# Mutational analysis of a minibinder against bacterial single-stranded DNA-binding protein

The target was a bacterial single-stranded DNA-binding protein.

Target sequence: MARSSANITVKGNNVIDVELRYANSGTAMLRLRLAVERWKRNGEDWEKTQTSFVNCQLWGDLAEQTSTIVQKGMRCQVEGRLEERSWEDATTGDTRYAMQVVADDVFIPVEDIESMVRVQRGDKSQAKPQQSSAPAASAPAGDPFDEELDF

Starting binder sequence: GYDEYDEEEELEEIEEIIEFYMVMFMNYNEQSGESSDFLSKEQQIDIIQWVGDDLEFSEEQVEELIEKVKNSDDSNKTSFQKLYDRLIAVAQ

Predicted structure:
């Protein structure tokens, strides 16, 4: 039996402050709120007709990595699953709906990037420190815990 | 006045923030095969802290909410509704 999913791509500007949070489990999470503008041609000009807002939840490494790059006001694209939750309002008896995107990936338009430093892969002539210690591999002393010196 | 948005719009923003964090854990729980309507005490405390930060609750308000979670029977499948109602009451 095939598994159902609603996969979505959302491109817009993040309109909220980017604040990385950690659950008690230690898992990182991040909220983005993308403003998606809709435009319509009016003769030779363009006119904005509406703005939609899409909440995105990010977990784990994606949340941590995104928080170091995406800021309020930046344009980005989020890909993931669209999830709707519903529940009853105890006061009114009405059903309420909340929709969010559970993000799998985040993309930045290259035209918005002036320069970048690529993540290093597979070339480790220097040791990376443990998360709790200084990054320099050649630190002469003062590394209290680190049997995981690399490399 | 002419530059005051109605209270309905402010309430919607409050509700959106509260719902975001709560729904986020519901999605997480469903992926792990647990009931989406059940929030653990740890998850409820995380939500209270994050909502409190975003809506600028006082430290006393946050601590009181956390104490209610610690003292409640968390085996109840309605923990989502209880937490939501408590957060809305503080935000108003």
């Amino acid at each position: 039996m095939a598994r159902s999913s609603a996969n979505i791509t959302v491109k817009g500007n993040n309109v909220i402050d980017v604040e990385l949070r950690y659950a008690n489990s230690g898992t990182a999470m991040l909220r983005l709120r993308l403003a998606v503008e809709r435009w319509k041609r009016n003769g030779e000009d363009w006119e904005k007709t509406q703005t939609s807002f899409v909440n995105c939840q990010l977990w784990g490494d994606l949340a941590e990595q995104t928080s170091t790059i995406v800021q309020k006001g930046m344009r980005c694209q989020v890909e993931g699953r669209l999830e709707e939750r519903s529940w009853e309002d105890a006061t009114t008896g009405d059903t309420r709906y909340a929709m969010q995107v559970v993000a799998d990936d985040v993309f930045i338009p290259v035209e918005d990037i002036e320069s970048m430093v690529r993540v290093q892969r597979g070339d480790k002539s220097q040791a990376k420190p443990q998360q709790s210690s200084a990054p320099a591999a050649s630190a002469p002393a003062g590394d209290p815990f680190d049997e995981e010196l690399d490399f | 006045g002419y530059d005051e948005y109605d209270e309905e719009e402010e309430l919607e923003e409050i509700e959106e923030i509260i719902e975001f964090y709560m729904v986020m854990f519901m999605n997480y729980n469903e992926q792990s095969g647990e009931s989406s309507d059940f929030l653990s005490k740890e998850q409820q405390i995380d939500i209270i802290q994050w909502v409190g930060d975003d809506l600028e609750f006082s430290e006393e308000q946050v601590e009181e909410l956390i104490e209610k979670v610690k003292n409640s029977d968390d085996s109840n499948k309605t923990s989502f509704q209880k937490l939501y109602d408590r957060l809305i009451a503080v935000a108003q």

Nothing was measured experimentally; all structures and binding effects are computational predictions.

## V23→G/E42→D

All told, the V23→G/E42→D mutant was predicted to bind more strongly, and it became the best design so far. In helix 1, V23 had rested against target R85 and Q100, which glycine only grazed, while binder M22 and M26 gained contact with target W87. In helix 2, D42 kept the backbone hydrogen bond to target N24 and fitted more closely against it. Removing valine may have let helix 1 settle, but neither mutation was tested alone.

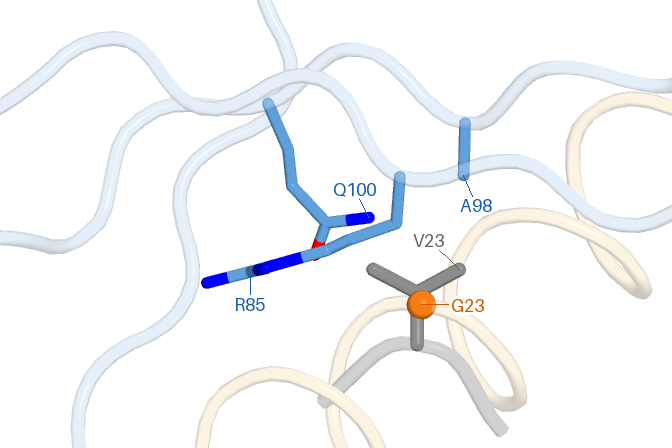
V23→G beside target R85, A98 and Q100, with the old side chain gray, the new one orange and target residues blue. Throughout, dashed lines are the polar contacts of just the one model drawn; the description keeps to bonds found in a majority of the models.

## N27→K

Following N27→K, the complex showed impaired predicted binding, and the mutation was dropped. N27 in helix 1 had hydrogen-bonded to target R85. Lysine touched target E83 and V102, but lost that bond and brought a positive charge near target R81, probably an unfavorable exchange.

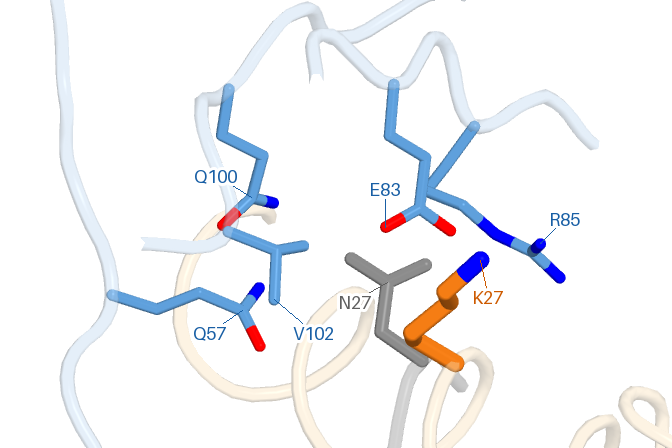
N27→K with target Q57, E83, R85, Q100 and V102.

## I45→K/Y84→H

With I45→K/Y84→H, predicted binding stayed about level, and neither mutation was kept. I45 in helix 2 had only brushed target N24, and lysine found no lasting partner. In helix 4, histidine preserved Y84's contact with target W87 but not its packing and hydrogen bond with R96, which therefore appeared dispensable here.

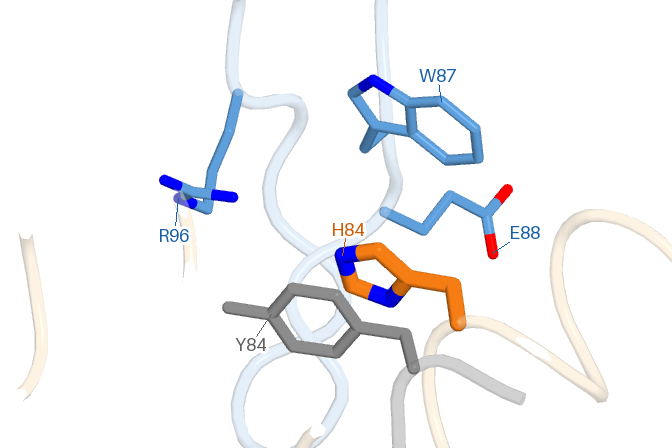
Y84→H with target W87, E88 and R96.

## M26→H/D53→G

The M26→H/D53→G mutant was predicted to bind more weakly and was set aside. Histidine in helix 1 hydrogen-bonded to target R85 but lacked methionine's contact with W87. Glycine in helix 2 forfeited D53's salt bridge to target R21, and binder Y28 left target W59. Any of these losses could have contributed.

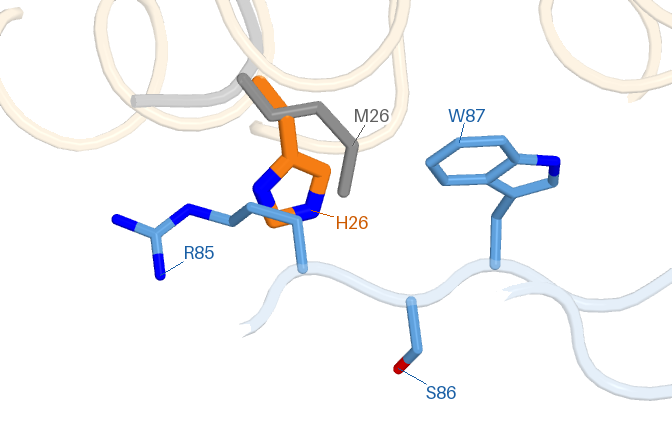
M26→H with target R85, S86 and W87.

## E16→D/Y28→H

After E16→D/Y28→H, modelled binding was essentially unchanged, so the best design so far stood. Both sites lay in helix 1. The shorter aspartate lost E16's salt bridges to target R31 and R33 and its hydrogen bond to N55. Histidine still lay against target W59, and binder Q81 gained contact with target A90. The contacts did not explain why the losses cost so little.

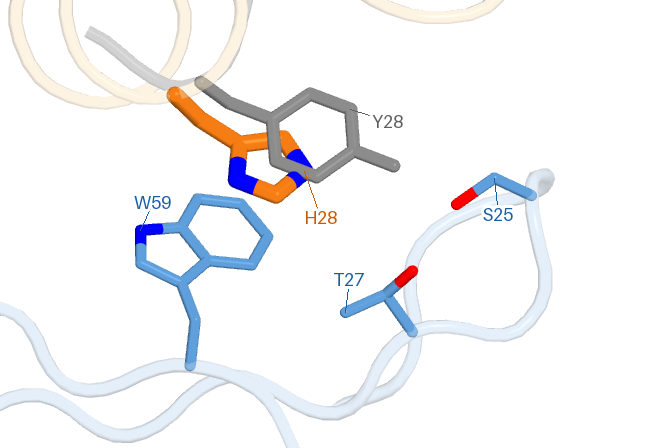
Y28→H with target S25, T27 and W59.

## E19→F/Y28→I

Predicted binding went down with E19→F/Y28→I, and the pair was discarded. Phenylalanine extended position 19's contact from target W87 to R96 and A98, and isoleucine still met target W59. However, binder E16 lost its salt bridge to target R31, and binder F20 its backbone hydrogen bond to target Q100. The new bulk may have unsettled helix 1.

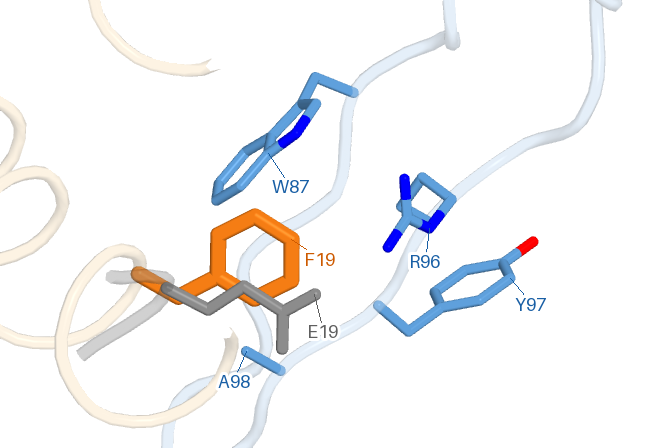
E19→F with target W87, R96, Y97 and A98.

## E15→S/Y28→F

Overall, the E15→S/Y28→F mutant bound more weakly in the predictions and was not retained. Serine removed the salt bridge from E15, in helix 1, to target R96. Phenylalanine, although only a hydroxyl short of tyrosine, no longer held against target W59. The two effects could not be separated.

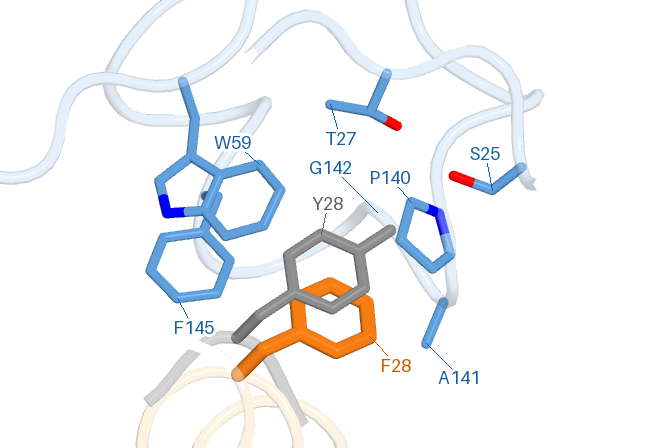
Y28→F with target S25, T27, W59, P140, A141, G142 and F145.

## F25→E

Following F25→E, computed binding was impaired, and phenylalanine was kept. Its ring had projected from helix 1 onto target A23 and W59, whereas glutamate made no persistent contact. Binder D42 also loosened against target N24. A charged side chain was presumably a poor match for this nonpolar patch.

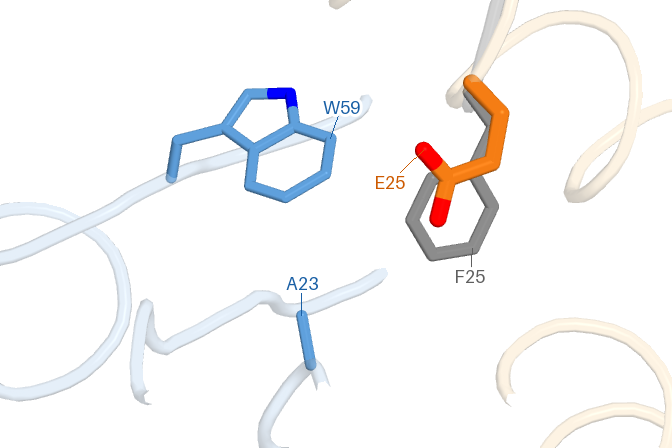
F25→E with target A23 and W59.

## Y21→D/Q49→F

With Y21→D/Q49→F, predicted binding fell sharply, and both mutations were rejected. Aspartate in helix 1 exchanged tyrosine's contact with target M29 for a salt bridge to R31. Binder E16 lost its bonds to target R31 and N55, and binder F25 left target A23. In helix 2, phenylalanine only skimmed target R21, where glutamine had made no stable contact. The new salt bridge apparently could not offset the disruption.

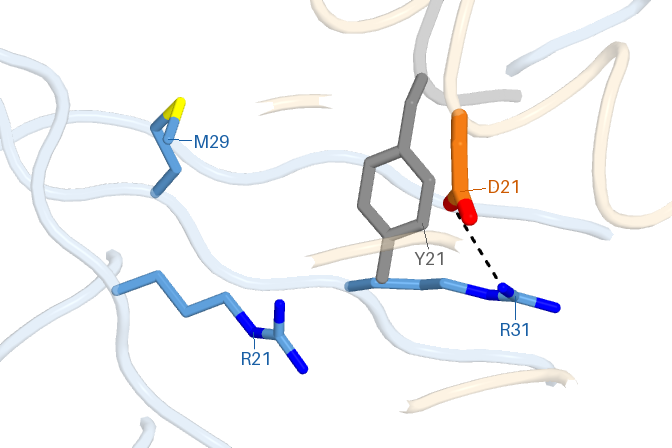
Y21→D with target R21, M29 and R31.

## E19→P/Y28→R

On balance, the E19→P/Y28→R mutant was predicted to bind no differently and was not adopted. Proline kept contact with target W87 and added A98, while arginine lay against target W59. The binder moved, perhaps because proline strains a helix: its M22 and M26 left target W87, its E16 released target R31, and its E12 formed salt bridges to target R31 and R33. These changes may have cancelled.

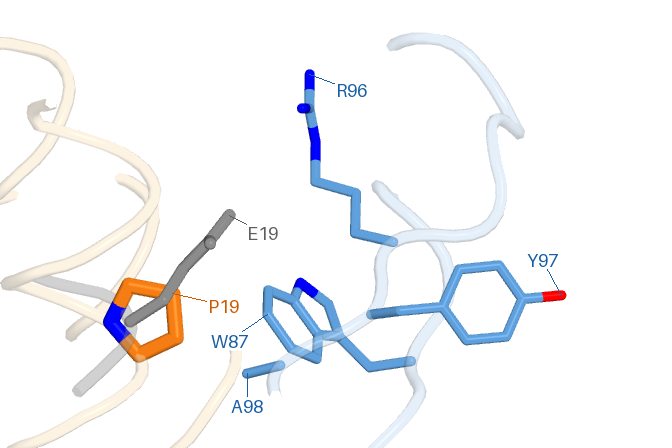
E19→P with target W87, R96, Y97 and A98.

## E30→R/D46→P

After E30→R/D46→P, predicted binding was severely impaired, and neither mutation was carried forward. The mutant could not be placed reliably on the target, so its contacts were unknown. E30 in helix 1 had formed a salt bridge to target R85, which arginine would be expected to repel. D46 had touched target A23 and hydrogen-bonded to the side chain and backbone of N24. Proline could not supply those bonds and might have distorted helix 2.

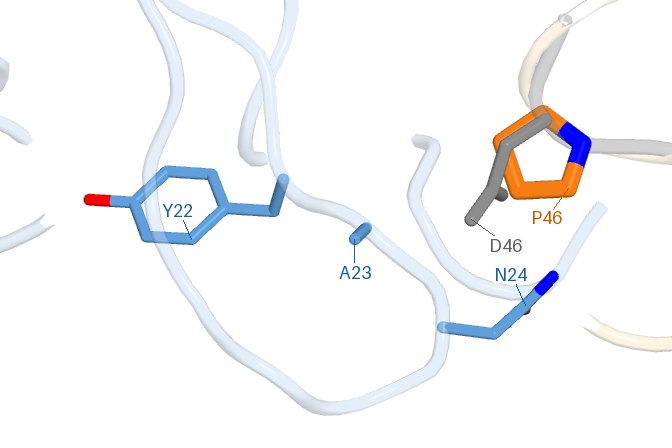
D46→P with target Y22, A23 and N24, the mutant laid onto the earlier design's pose.

## M24→S

Predicted binding went up with M24→S, and this mutant became the best design so far. Methionine in helix 1 had lain across target M29, Q57 and W59. Serine instead hydrogen-bonded to target Q57 and Q100, while binder F20 gained contact with target M29 and gave up its backbone bond to Q100. A small polar residue seemed to suit these glutamines and leave room for the neighboring ring.

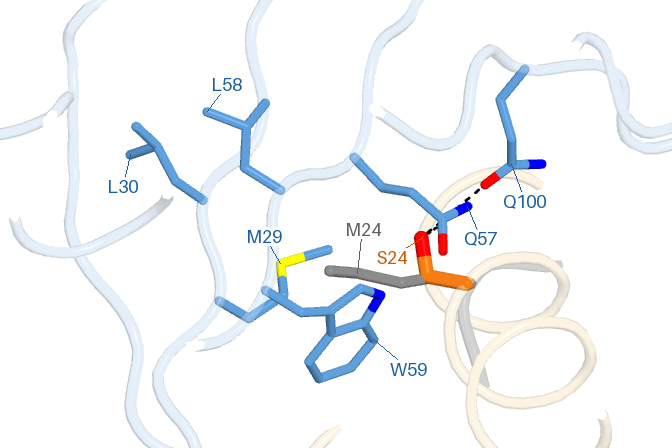
M24→S with target M29, L30, Q57, L58, W59 and Q100.

## E15→D/Q31→M

All told, the E15→D/Q31→M mutant had about the same predicted binding and was not kept. Aspartate lost the salt bridge to target R96, while methionine firmed up helix 1's faint contact with target V102. Binder E12 engaged target R31 and R33 as binder E16 released R31. The loss at position 15 was thus tolerated, possibly through compensation.

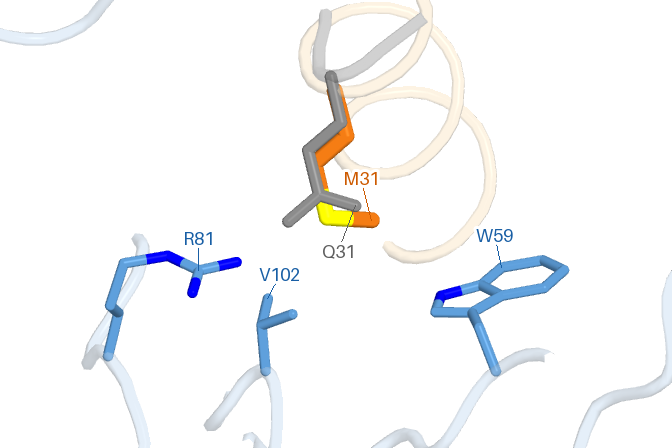
Q31→M with target W59, R81 and V102.

## Q81→I

Following Q81→I, the complex showed unchanged predicted binding, and glutamine remained. Q81 in helix 4 had lightly touched target W87, E88 and A90, and isoleucine settled against A90. A small nonpolar contact on this loop apparently added little.

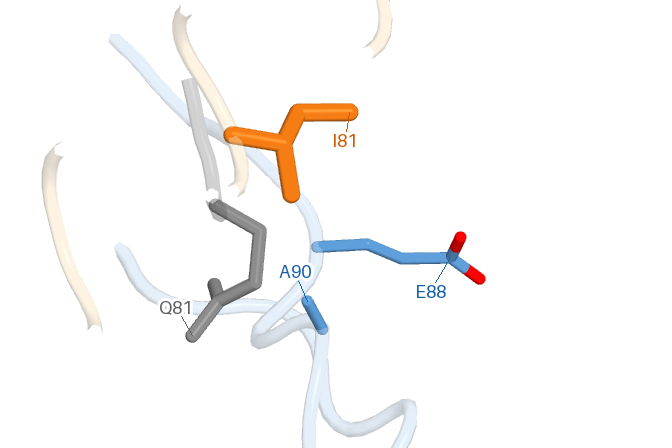
Q81→I with target E88 and A90, the old binder laid onto the new pose.

## N27→S/D85→S

With N27→S/D85→S, predicted binding rose, making this the best design so far. S27 traded asparagine's broad packing and hydrogen bond to target R85 for a bond to target E83. In helix 4, S85 replaced an unfavorable approach to target D89 with a hydrogen bond and also touched T91. Binder Q81 formed a backbone-to-backbone bond with target A90, and binder F20 regained its bond to target Q100, although binder S24 lost its bond to target Q57. Relief of repulsion was a plausible cause, but neither mutation was isolated.

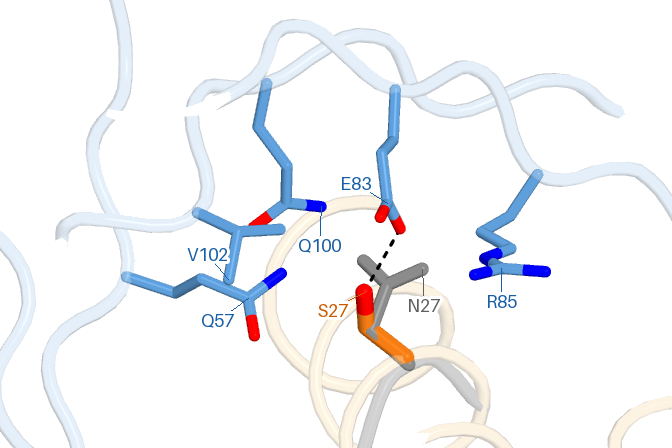
N27→S with target Q57, E83, R85, Q100 and V102.

## F20→V/D54→Y

The F20→V/D54→Y mutant was predicted to bind much more weakly and was discarded. F20 in helix 1 had contacted target M29, R31, N55, C56, Q57 and Q100, of which valine retained only N55. Tyrosine in helix 2 removed D54's salt bridge to target R21. The binder changed position, and its M22 left target W87. Loss of the large ring probably mattered, though the lost charge may have shared responsibility.

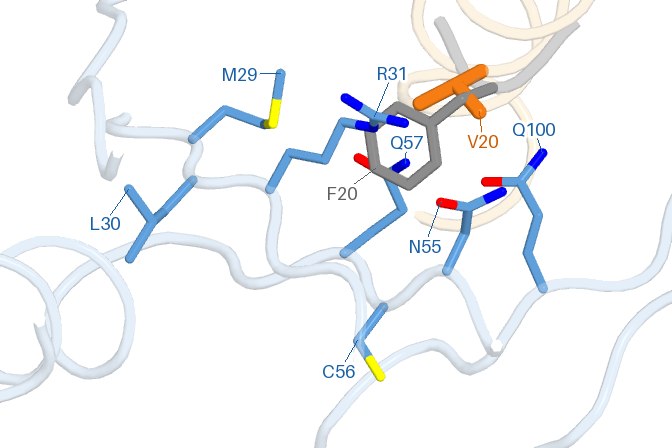
F20→V with target M29, L30, R31, N55, C56, Q57 and Q100.

## S27→E/Q81→K

After S27→E/Q81→K, modelled binding was about the same, and the pair was not adopted. Glutamate gained a salt bridge to target R85 and broader packing, but placed a negative charge beside target E83, serine's former partner. Lysine kept the backbone bond to target A90 and rested against it, while binder F80 left target W87. Attraction and repulsion may have balanced.

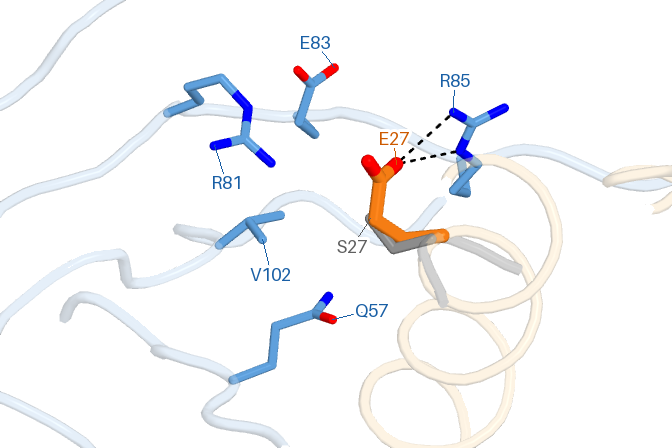
S27→E with target Q57, R81, E83, R85 and V102.

## What the target wants from a binder

The best design overall carried V23→G/M24→S/N27→S/E42→D/D85→S. It had a confidently modelled interface and was predicted to bind far more strongly than the starting design.

Final binder sequence: GYDEYDEEEELEEIEEIIEFYMGSFMSYNEQSGESSDFLSKDQQIDIIQWVGDDLEFSEEQVEELIEKVKNSDDSNKTSFQKLYSRLIAVAQ

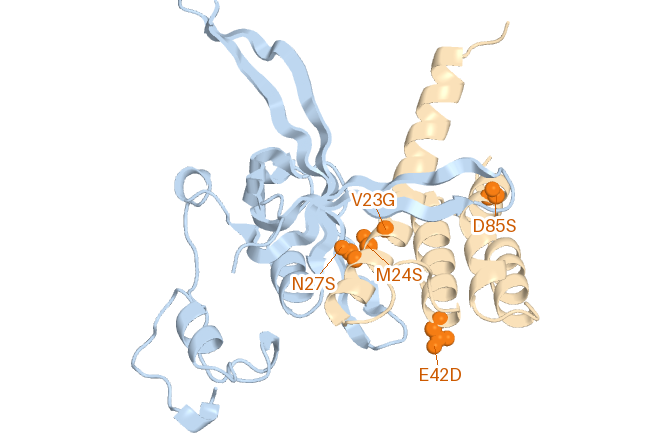
The final complex, with the target pale blue, the binder pale orange and side chains that differ from the start as orange spheres.

The predictions favored large nonpolar side chains along helix 1 of the binder: F20 across the target strands around N55 and Q57, Y21 on target M29, F25 on target A23 and W59, and M22 and M26 on target W87. Between them, they favored small residues, with glycine at 23 and serines at 24 and 27 facing target Q100 and E83. Only F25 and S24 among these were supported by single mutations.

Around this core, the favored design set binder E30 against target R85, D53 and D54 against target R21, and D42 and D46 against target N24, with a neutral serine at 85 beside target D89. Binder W50 covered target R21 to A23 but was never varied. Binder positions 15, 16, 19, 28, 81 and 84 each tolerated at least one substitution.

The predictions disfavored lysine at binder position 27 and glutamate at 25. The largest predicted losses came from pairs that replaced the ring at 20 or 21, or combined charge reversal at 30 with proline at 46, so those changes are best avoided.